The starting design was a 122-residue nanobody modelled against an Asp23/Gls24 family envelope stress response protein from Erysipelothrix. All structures and binding effects described here were computed, with nothing measured experimentally.

Target sequence: MSNEYVLIQNEKTGLGQIAISNNVINHIVQITVNENDAIFFEDGSGKKSLIVSNENGHVNVDLKVRVKYGKDVERVCRALQNDLQRNIELMVDFSNTSININVVGFKFN

Starting nanobody: QVQLQESGGGLVQPGGSLRLSCAASGFTSKYSLDSWVRQAPGEGREWVSSIYVSLDLPYYADSVKGRFTIARDNVKNTLYLLMDSLKSDDTAVYYCAKKIWDDSTRSVNEYWGQGTQVTVSS

A model of the two together, with the target as the first chain:
Amino acid sequence: MSNEYVLIQNEKTGLGQIAISNNVINHIVQITVNENDAIFFEDGSGKKSLIVSNENGHVNVDLKVRVKYGKDVERVCRALQNDLQRNIELMVDFSNTSININVVGFKFN
Amino acid sequence: QVQLQESGGGLVQPGGSLRLSCAASGFTSKYSLDSWVRQAPGEGREWVSSIYVSLDLPYYADSVKGRFTIARDNVKNTLYLLMDSLKSDDTAVYYCAKKIWDDSTRSVNEYWGQGTQVTVSS
């Protein structure tokens, strides 16, 4: 796993640059998804179904998930997007994050 | 409207221990990232440690990992930094900072304390 860092300049406080590892962002996403009772990583662990990348200060989070059968897919995915945005923006302090959720199937009982 | 007050700094010998506290008053939320940041004389600010309050997840800079512990008392709304095995390089003003998610604006507000001096000297 690469130890790449996201550099964040906090212009509001003049604190200079803060480097945040992509591993930290991955960890926050994994915990956020694992707390959701209706969405599951495609591969269970998130090792291959979660990709965090940083391109010119834009953070991309790409998820492949299964949704619990019988749930409203749009509602559940939108709620997850909101939770992820909140948790990530606390870390990165800007709205320069894209969260893409790809539903690849359903989880049955 | 959030106010932060650090305490617990002081003079300590190398190898010694200190506990810093940061009491928060005003609006509170579990959707916050609480941090310690330090600044040595003539140097830029250095991130020390952070904790995601709602997730109870601590993170540490490599320079303090294994020696410092970040903790919270959620009842008292107080953030702690337990510093063990202190070295002269740890001499700095230590600030607590709090980033709080504002659900109405869907954005982060950031608040800072005034700092507390830690001096490690023989």

Numbering runs sequentially along each chain, with no antibody scheme applied. The nanobody's CDR2 loop laid Tyr52, Leu55, Leu57 and Tyr59 across a largely hydrophobic helical surface that included target Val24, Ile28, Ile31, Leu90 and Met91. CDR1 and CDR3 gathered around the helix carrying target Arg86, Glu89 and Leu90, while framework Arg45 and Trp112 reached a target loop at Leu15.

The first mutant, L57V/Y59T/E110D, was predicted to weaken binding relative to the start. It shortened CDR2 side chains that had covered target Val24, His27 and Ile31, along with a CDR3 glutamate hydrogen-bonded to target Asn10. Lost reach may explain the result, but the mutant could not be placed reliably.

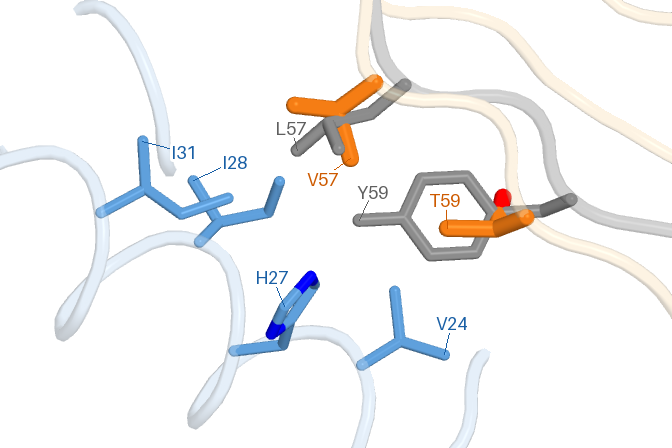
L57V/Y59T near target Val24, His27 and Ile31, with old side chains in gray, new ones in orange and target residues in blue. Only one of the repeated predictions is pictured each time, with dashes for its possible hydrogen bonds; the text counts only contacts that most of the models share.

V108I/E110Q, in CDR3, left predicted binding about the same. Ile108 met target Glu89 and Leu90 as valine had. Gln110 removed a negative charge near target Asp93 but traded the Asn10 hydrogen bond for contact with Thr13, so the effects may have cancelled. The start remained the current lead.

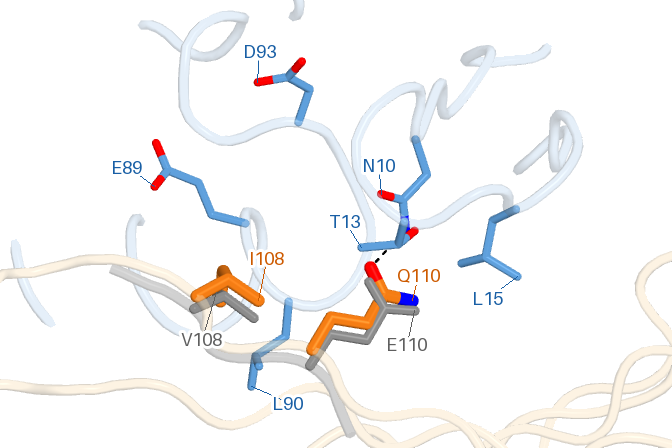
V108I/E110Q with target Asn10, Thr13, Glu89, Leu90 and Asp93.

Y52K/R106S/E110N came out behind in the prediction. It put a charge where Tyr52 had rested against target Ile28, Leu90 and Met91, and replaced CDR3 residues that hydrogen-bonded to target Asn82, Gln85 and Asn10. The resulting arrangement was uncertain, and no single edit could be blamed.

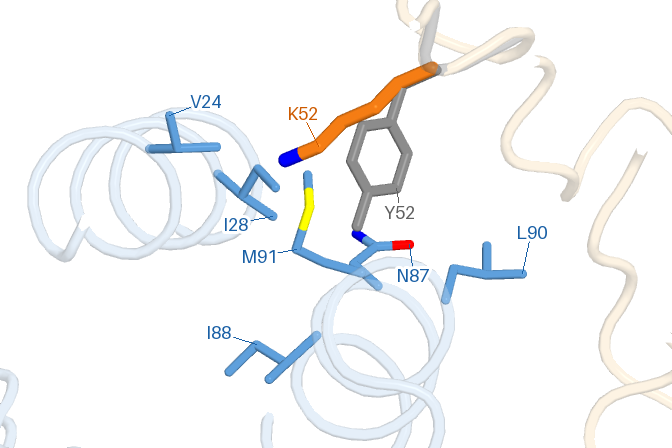
Y52K laid onto the earlier design's pose, near target Ile28, Asn87, Leu90 and Met91.

With L55D alone, predicted affinity decreased. This CDR2 leucine had touched target Ile31. No dependable pose emerged, but aspartate is costly to strip of water and probably suited that hydrophobic neighbor poorly.

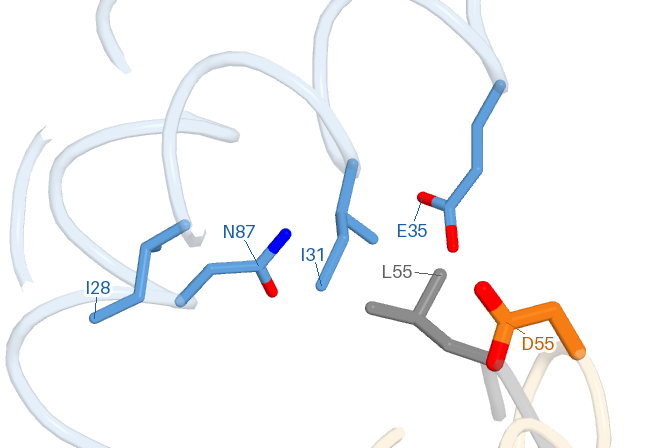
L55D beside target Ile28, Ile31 and Glu35.

The CDR3 edits K99R/R106G/S107R made the modelled interaction stronger, and this mutant became the current lead. Lys99 had contacted target Asp93, whereas Arg99 lay against Thr13, Leu15 and Leu90 and hydrogen-bonded to the backbone of Glu89 and Leu90. Binder Gly106 gave up the old arginine's hydrogen bonds, and Arg107 found no steady partner. Arg99, with its branched hydrogen-bonding tip, was the likeliest contributor, though it was never tested alone.

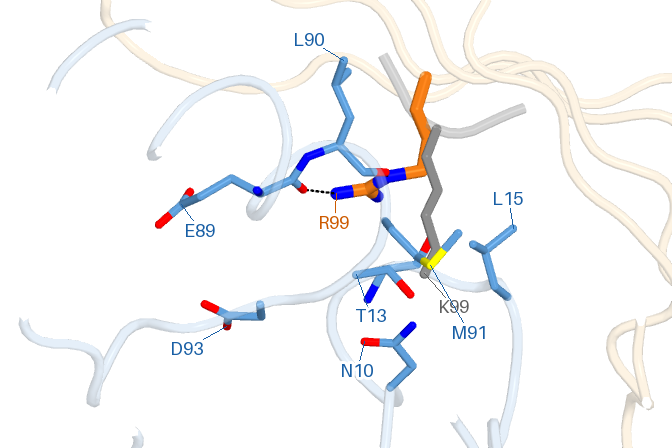
K99R among target Thr13, Leu15, Glu89, Leu90 and Asp93.

For L55I/R99N, predicted binding was much weaker. Asparagine is probably too short to span the target's loop and helix as Arg99 had, while isoleucine changed the branching beside target Ile31. The complex was too uncertain to show new contacts.

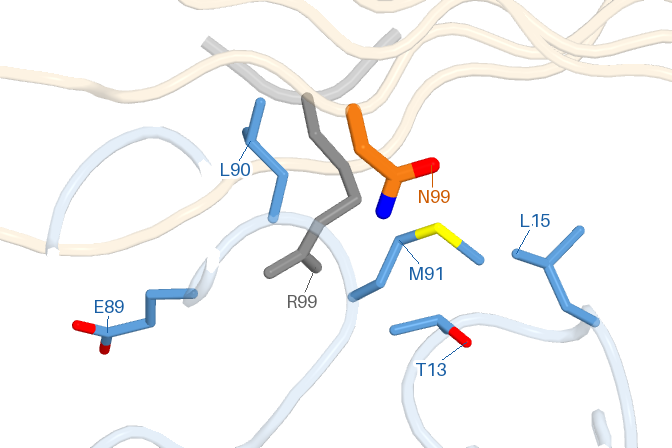
R99N with target Thr13, Leu15, Glu89 and Leu90.

Y52L was predicted to strengthen binding and was carried forward. Leucine lost the tyrosine's hydrogen bond to the backbone of target Asn87 but still nestled against Ile28, Asn87 and Leu90. Nearby, binder Tyr31 and Ser54 gained hydrogen bonds to target Asp83 and Asn87, respectively, and binder Leu55 reached Ile28. The smaller hydrophobic side chain may have let its neighbors settle closer.

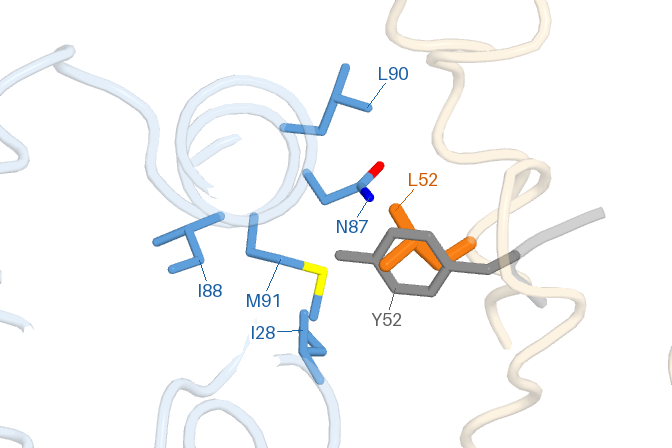
Y52L against target Ile28, Asn87, Leu90 and Met91.

W101Y/V108A came out ahead in the prediction and became the current lead. In CDR3, Tyr101 kept the tryptophan's contacts with target Arg86 and Glu89 and added Leu90, while Ala108 only grazed Glu89 and Leu90. Binder Arg107 now formed a salt bridge with Glu89, and Arg99 bonded to the backbone of target Gly16. Together, the smaller side chains perhaps made room for these interactions.

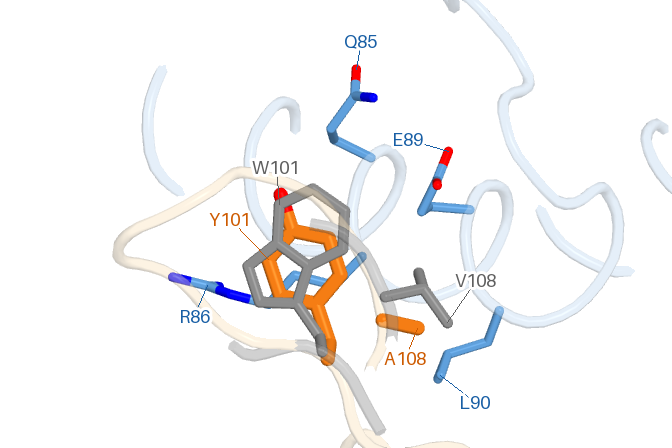
W101Y/V108A beside target Arg86, Glu89 and Leu90.

Predicted affinity decreased sharply with S35G/Y101R/G106R. Arg101 and Arg106 made salt bridges with target Asp93 and Glu89, respectively, but the pose shifted. Binder positions 101 and 31 lost contact with target Arg86, Tyr31 lost its bond to target Asp83, and Gly35 in CDR1 scarcely reached target Leu15. The new charge pairs apparently could not make up for the disturbed fit.

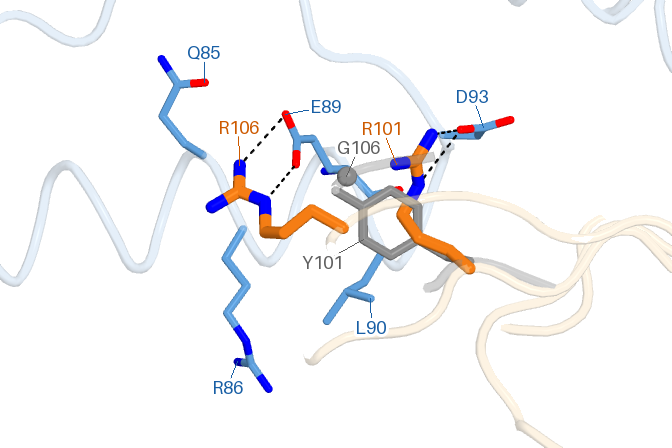
Y101R/G106R near target Arg86, Glu89 and Asp93, with the old binder laid onto the new pose.

R99S/E110M made the modelled interaction far weaker. Binder Arg99 had hydrogen-bonded to the backbone of target Gly16 and Leu90, and Glu110 by now to that of Leu15. Serine lacks the reach and methionine the polar tip to reproduce those bonds, a plausible cause, although no trustworthy pose was available to check it.

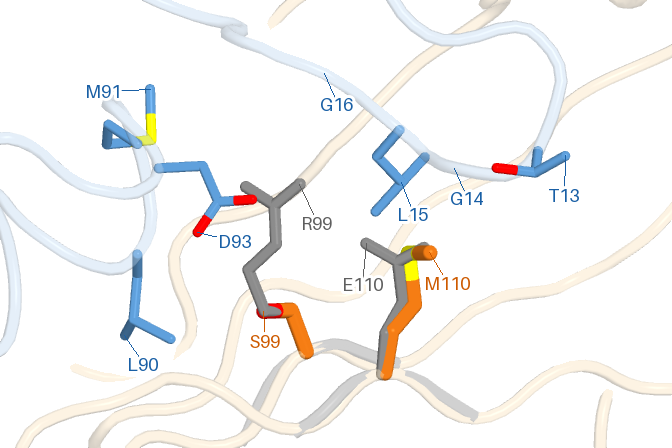
R99S/E110M laid onto the earlier design's pose, near target Leu15, Gly16 and Leu90.

D103E, in CDR3, was predicted to weaken binding. Glutamate preserved the aspartate's salt bridge to target Arg86 and added packing there. Elsewhere, binder Leu52 lost contact with target Met91, and Arg99 exchanged its backbone bond at target Gly16 for one at Glu89. The extra length may have nudged the interface out of register.

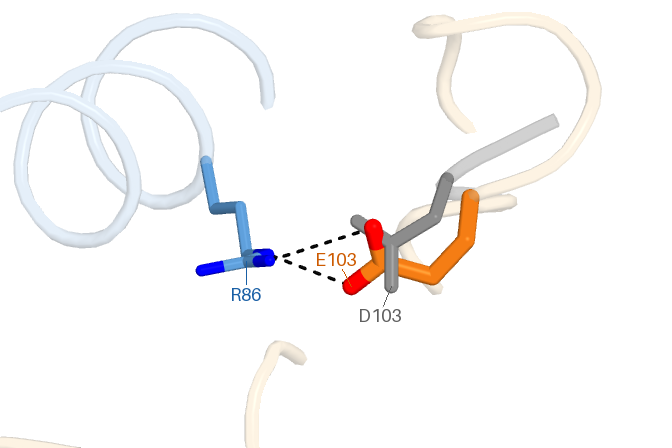
D103E beside target Arg86.

With R107T/A108V/E110T, predicted binding was weaker. Val108 restored packing against target Glu89 and Leu90, but Thr107 lost the Glu89 salt bridge and contact with target Phe94. Thr110 let go of target Gly14 and Leu15 and merely brushed Thr13. Both threonines seemed too short for their predecessors' roles.

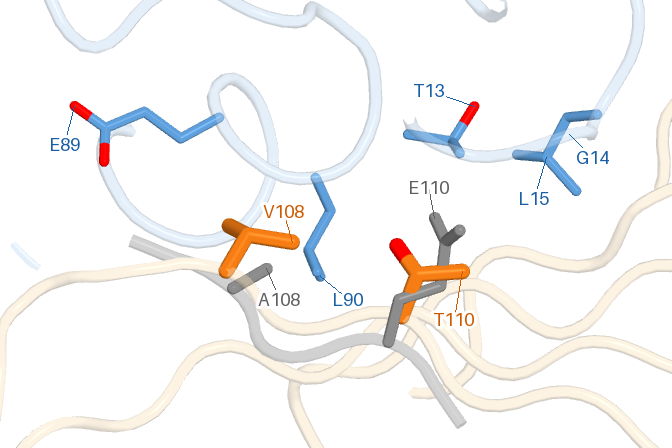
A108V/E110T with target Thr13, Gly14, Leu15, Glu89 and Leu90.

L52Y/S54Y came out far behind in the prediction. Tyr52 recovered its backbone bond to target Asn87, but Tyr54 lost the serine's bond to that residue and hardly met target Arg86. The pose moved, and binder Tyr31 parted from target Asp83. Two large rings probably crowded this part of CDR2.

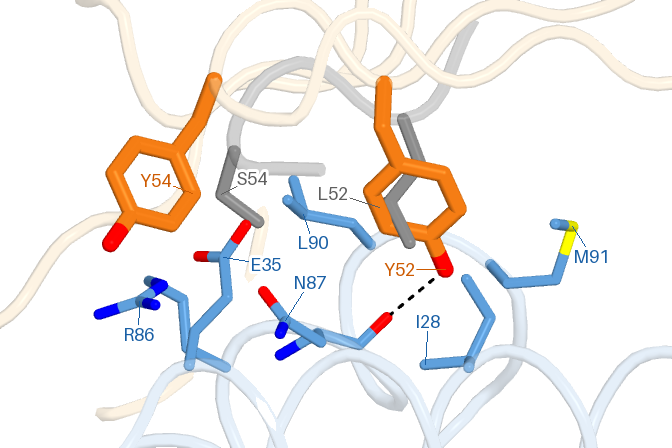
L52Y/S54Y near target Ile28, Arg86, Asn87 and Leu90.

The modelled interaction got much weaker with L57G/A108F. Glycine removed the CDR2 side chain covering target Ile31, and phenylalanine added bulk close to target Glu89 and Leu90. Either a gap or crowding could have been responsible, and the mutant's placement was unresolved.

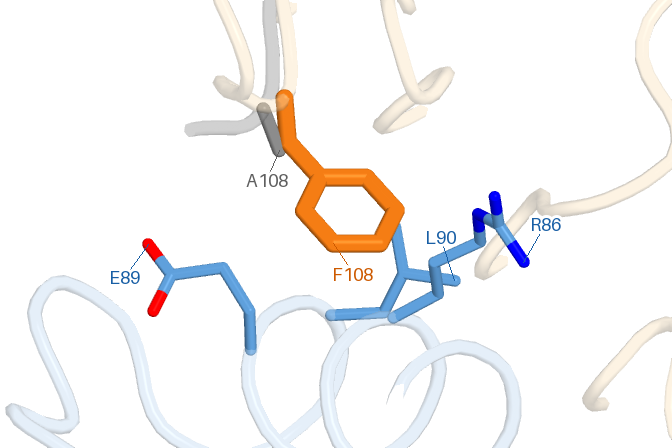
A108F laid onto the earlier design's pose, beside target Arg86, Glu89 and Leu90.

R107K/E110T decreased predicted affinity. Lysine kept the positive charge yet held neither target Glu89 nor Phe94, suggesting that arginine's length and flat tip mattered. Thr110 also lost hold of the target loop, as did binder Arg99 at Leu15 and Gly16, so the cost could not be assigned to one edit.

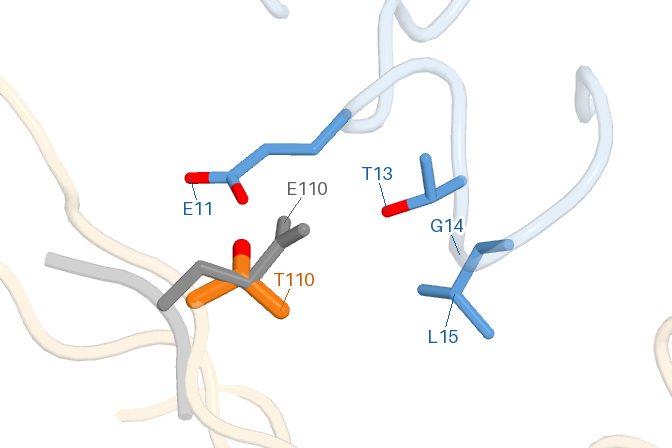
E110T by target Thr13, Gly14 and Leu15.

L52I was predicted to weaken binding greatly. Leucine had touched target Ile28, Asn87, Leu90 and Met91, whereas its isomer reached only Ile28. Isoleucine branches closer to the backbone, so shape appeared to matter here beyond hydrophobicity alone.

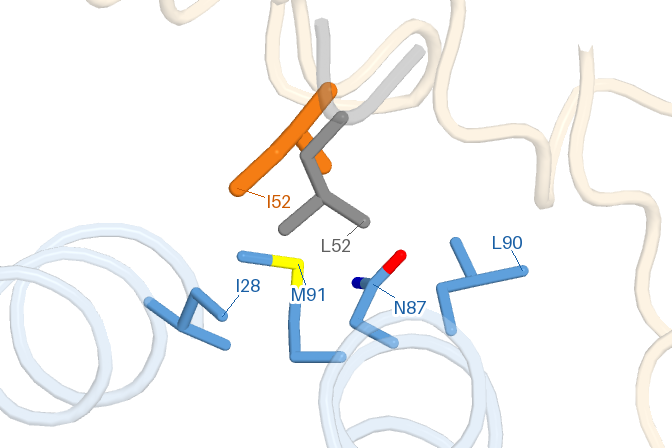
L52I among target Ile28, Asn87, Leu90 and Met91.

R107S/E110D fell behind the current lead in the prediction. Ser107 lost the arginine's contacts with target Glu89 and Phe94. Asp110 stayed on the target loop but hydrogen-bonded to Thr13 in place of the Leu15 backbone, which apparently did not offset the losses.

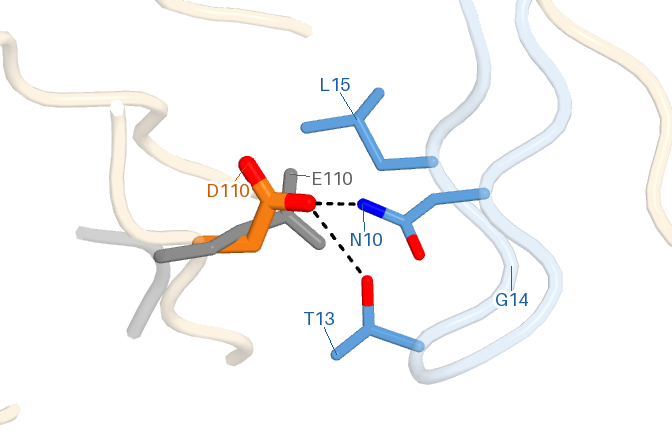
E110D next to target Thr13, Gly14 and Leu15.

For Y59K, predicted binding was weaker. The CDR2 tyrosine had lain against target Tyr5, Val24 and Met91. Lysine kept only Val24 and added a hydrogen bond to target His27, while binder Arg99 lost some of its contacts. A broad ring seemed to suit this patch better than a flexible, charged chain.

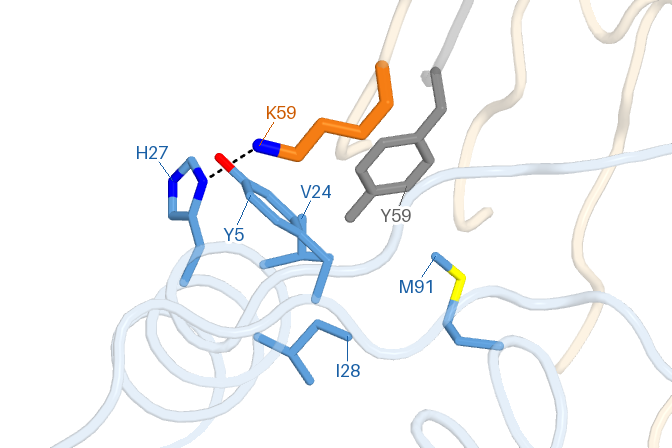
Y59K with target Tyr5, Val24, His27 and Met91.

The best design overall carried Y52L/K99R/W101Y/R106G/S107R/V108A. Its predicted binding was far stronger than that of the start, and its interface was modelled with confidence.

Final nanobody: QVQLQESGGGLVQPGGSLRLSCAASGFTSKYSLDSWVRQAPGEGREWVSSILVSLDLPYYADSVKGRFTIARDNVKNTLYLLMDSLKSDDTAVYYCAKRIYDDSTGRANEYWGQGTQVTVSS

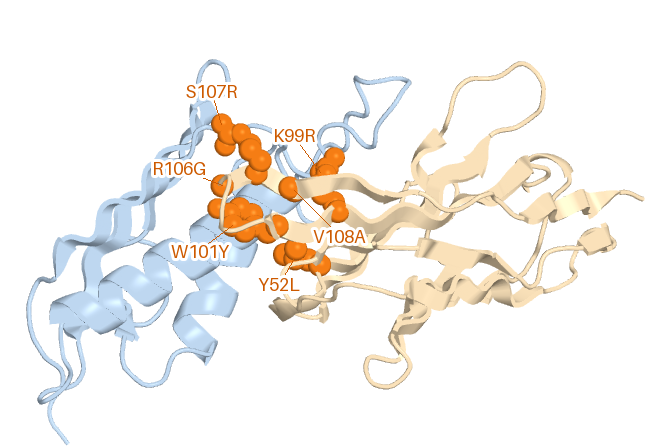
The whole final complex, with the target in pale blue, the binder in pale orange and side chains that differ from the start as orange spheres.

On this target's hydrophobic helical surface, the predictions favor leucine at binder position 52 over tyrosine and especially isoleucine. They also favor keeping binder Leu55 and Leu57 over target Ile28 and Ile31, and an aromatic ring at position 59. Alongside, binder Tyr31 and the small Ser54 supply hydrogen bonds to target Asp83 and Asn87.

In CDR3, where most evidence came from combined edits, the predictions favor long polar side chains that reach the target backbone, as Arg99 and Glu110 do, and Tyr101 paired with a small Ala108. The target's charges are best matched by binder Asp103 at Arg86 and binder Arg107 at Glu89. The modelling argues against charges on the hydrophobic face of CDR2, large rings at binder positions 54 and 108, shortening the long polar anchors, and adding salt bridges at the expense of the existing fit.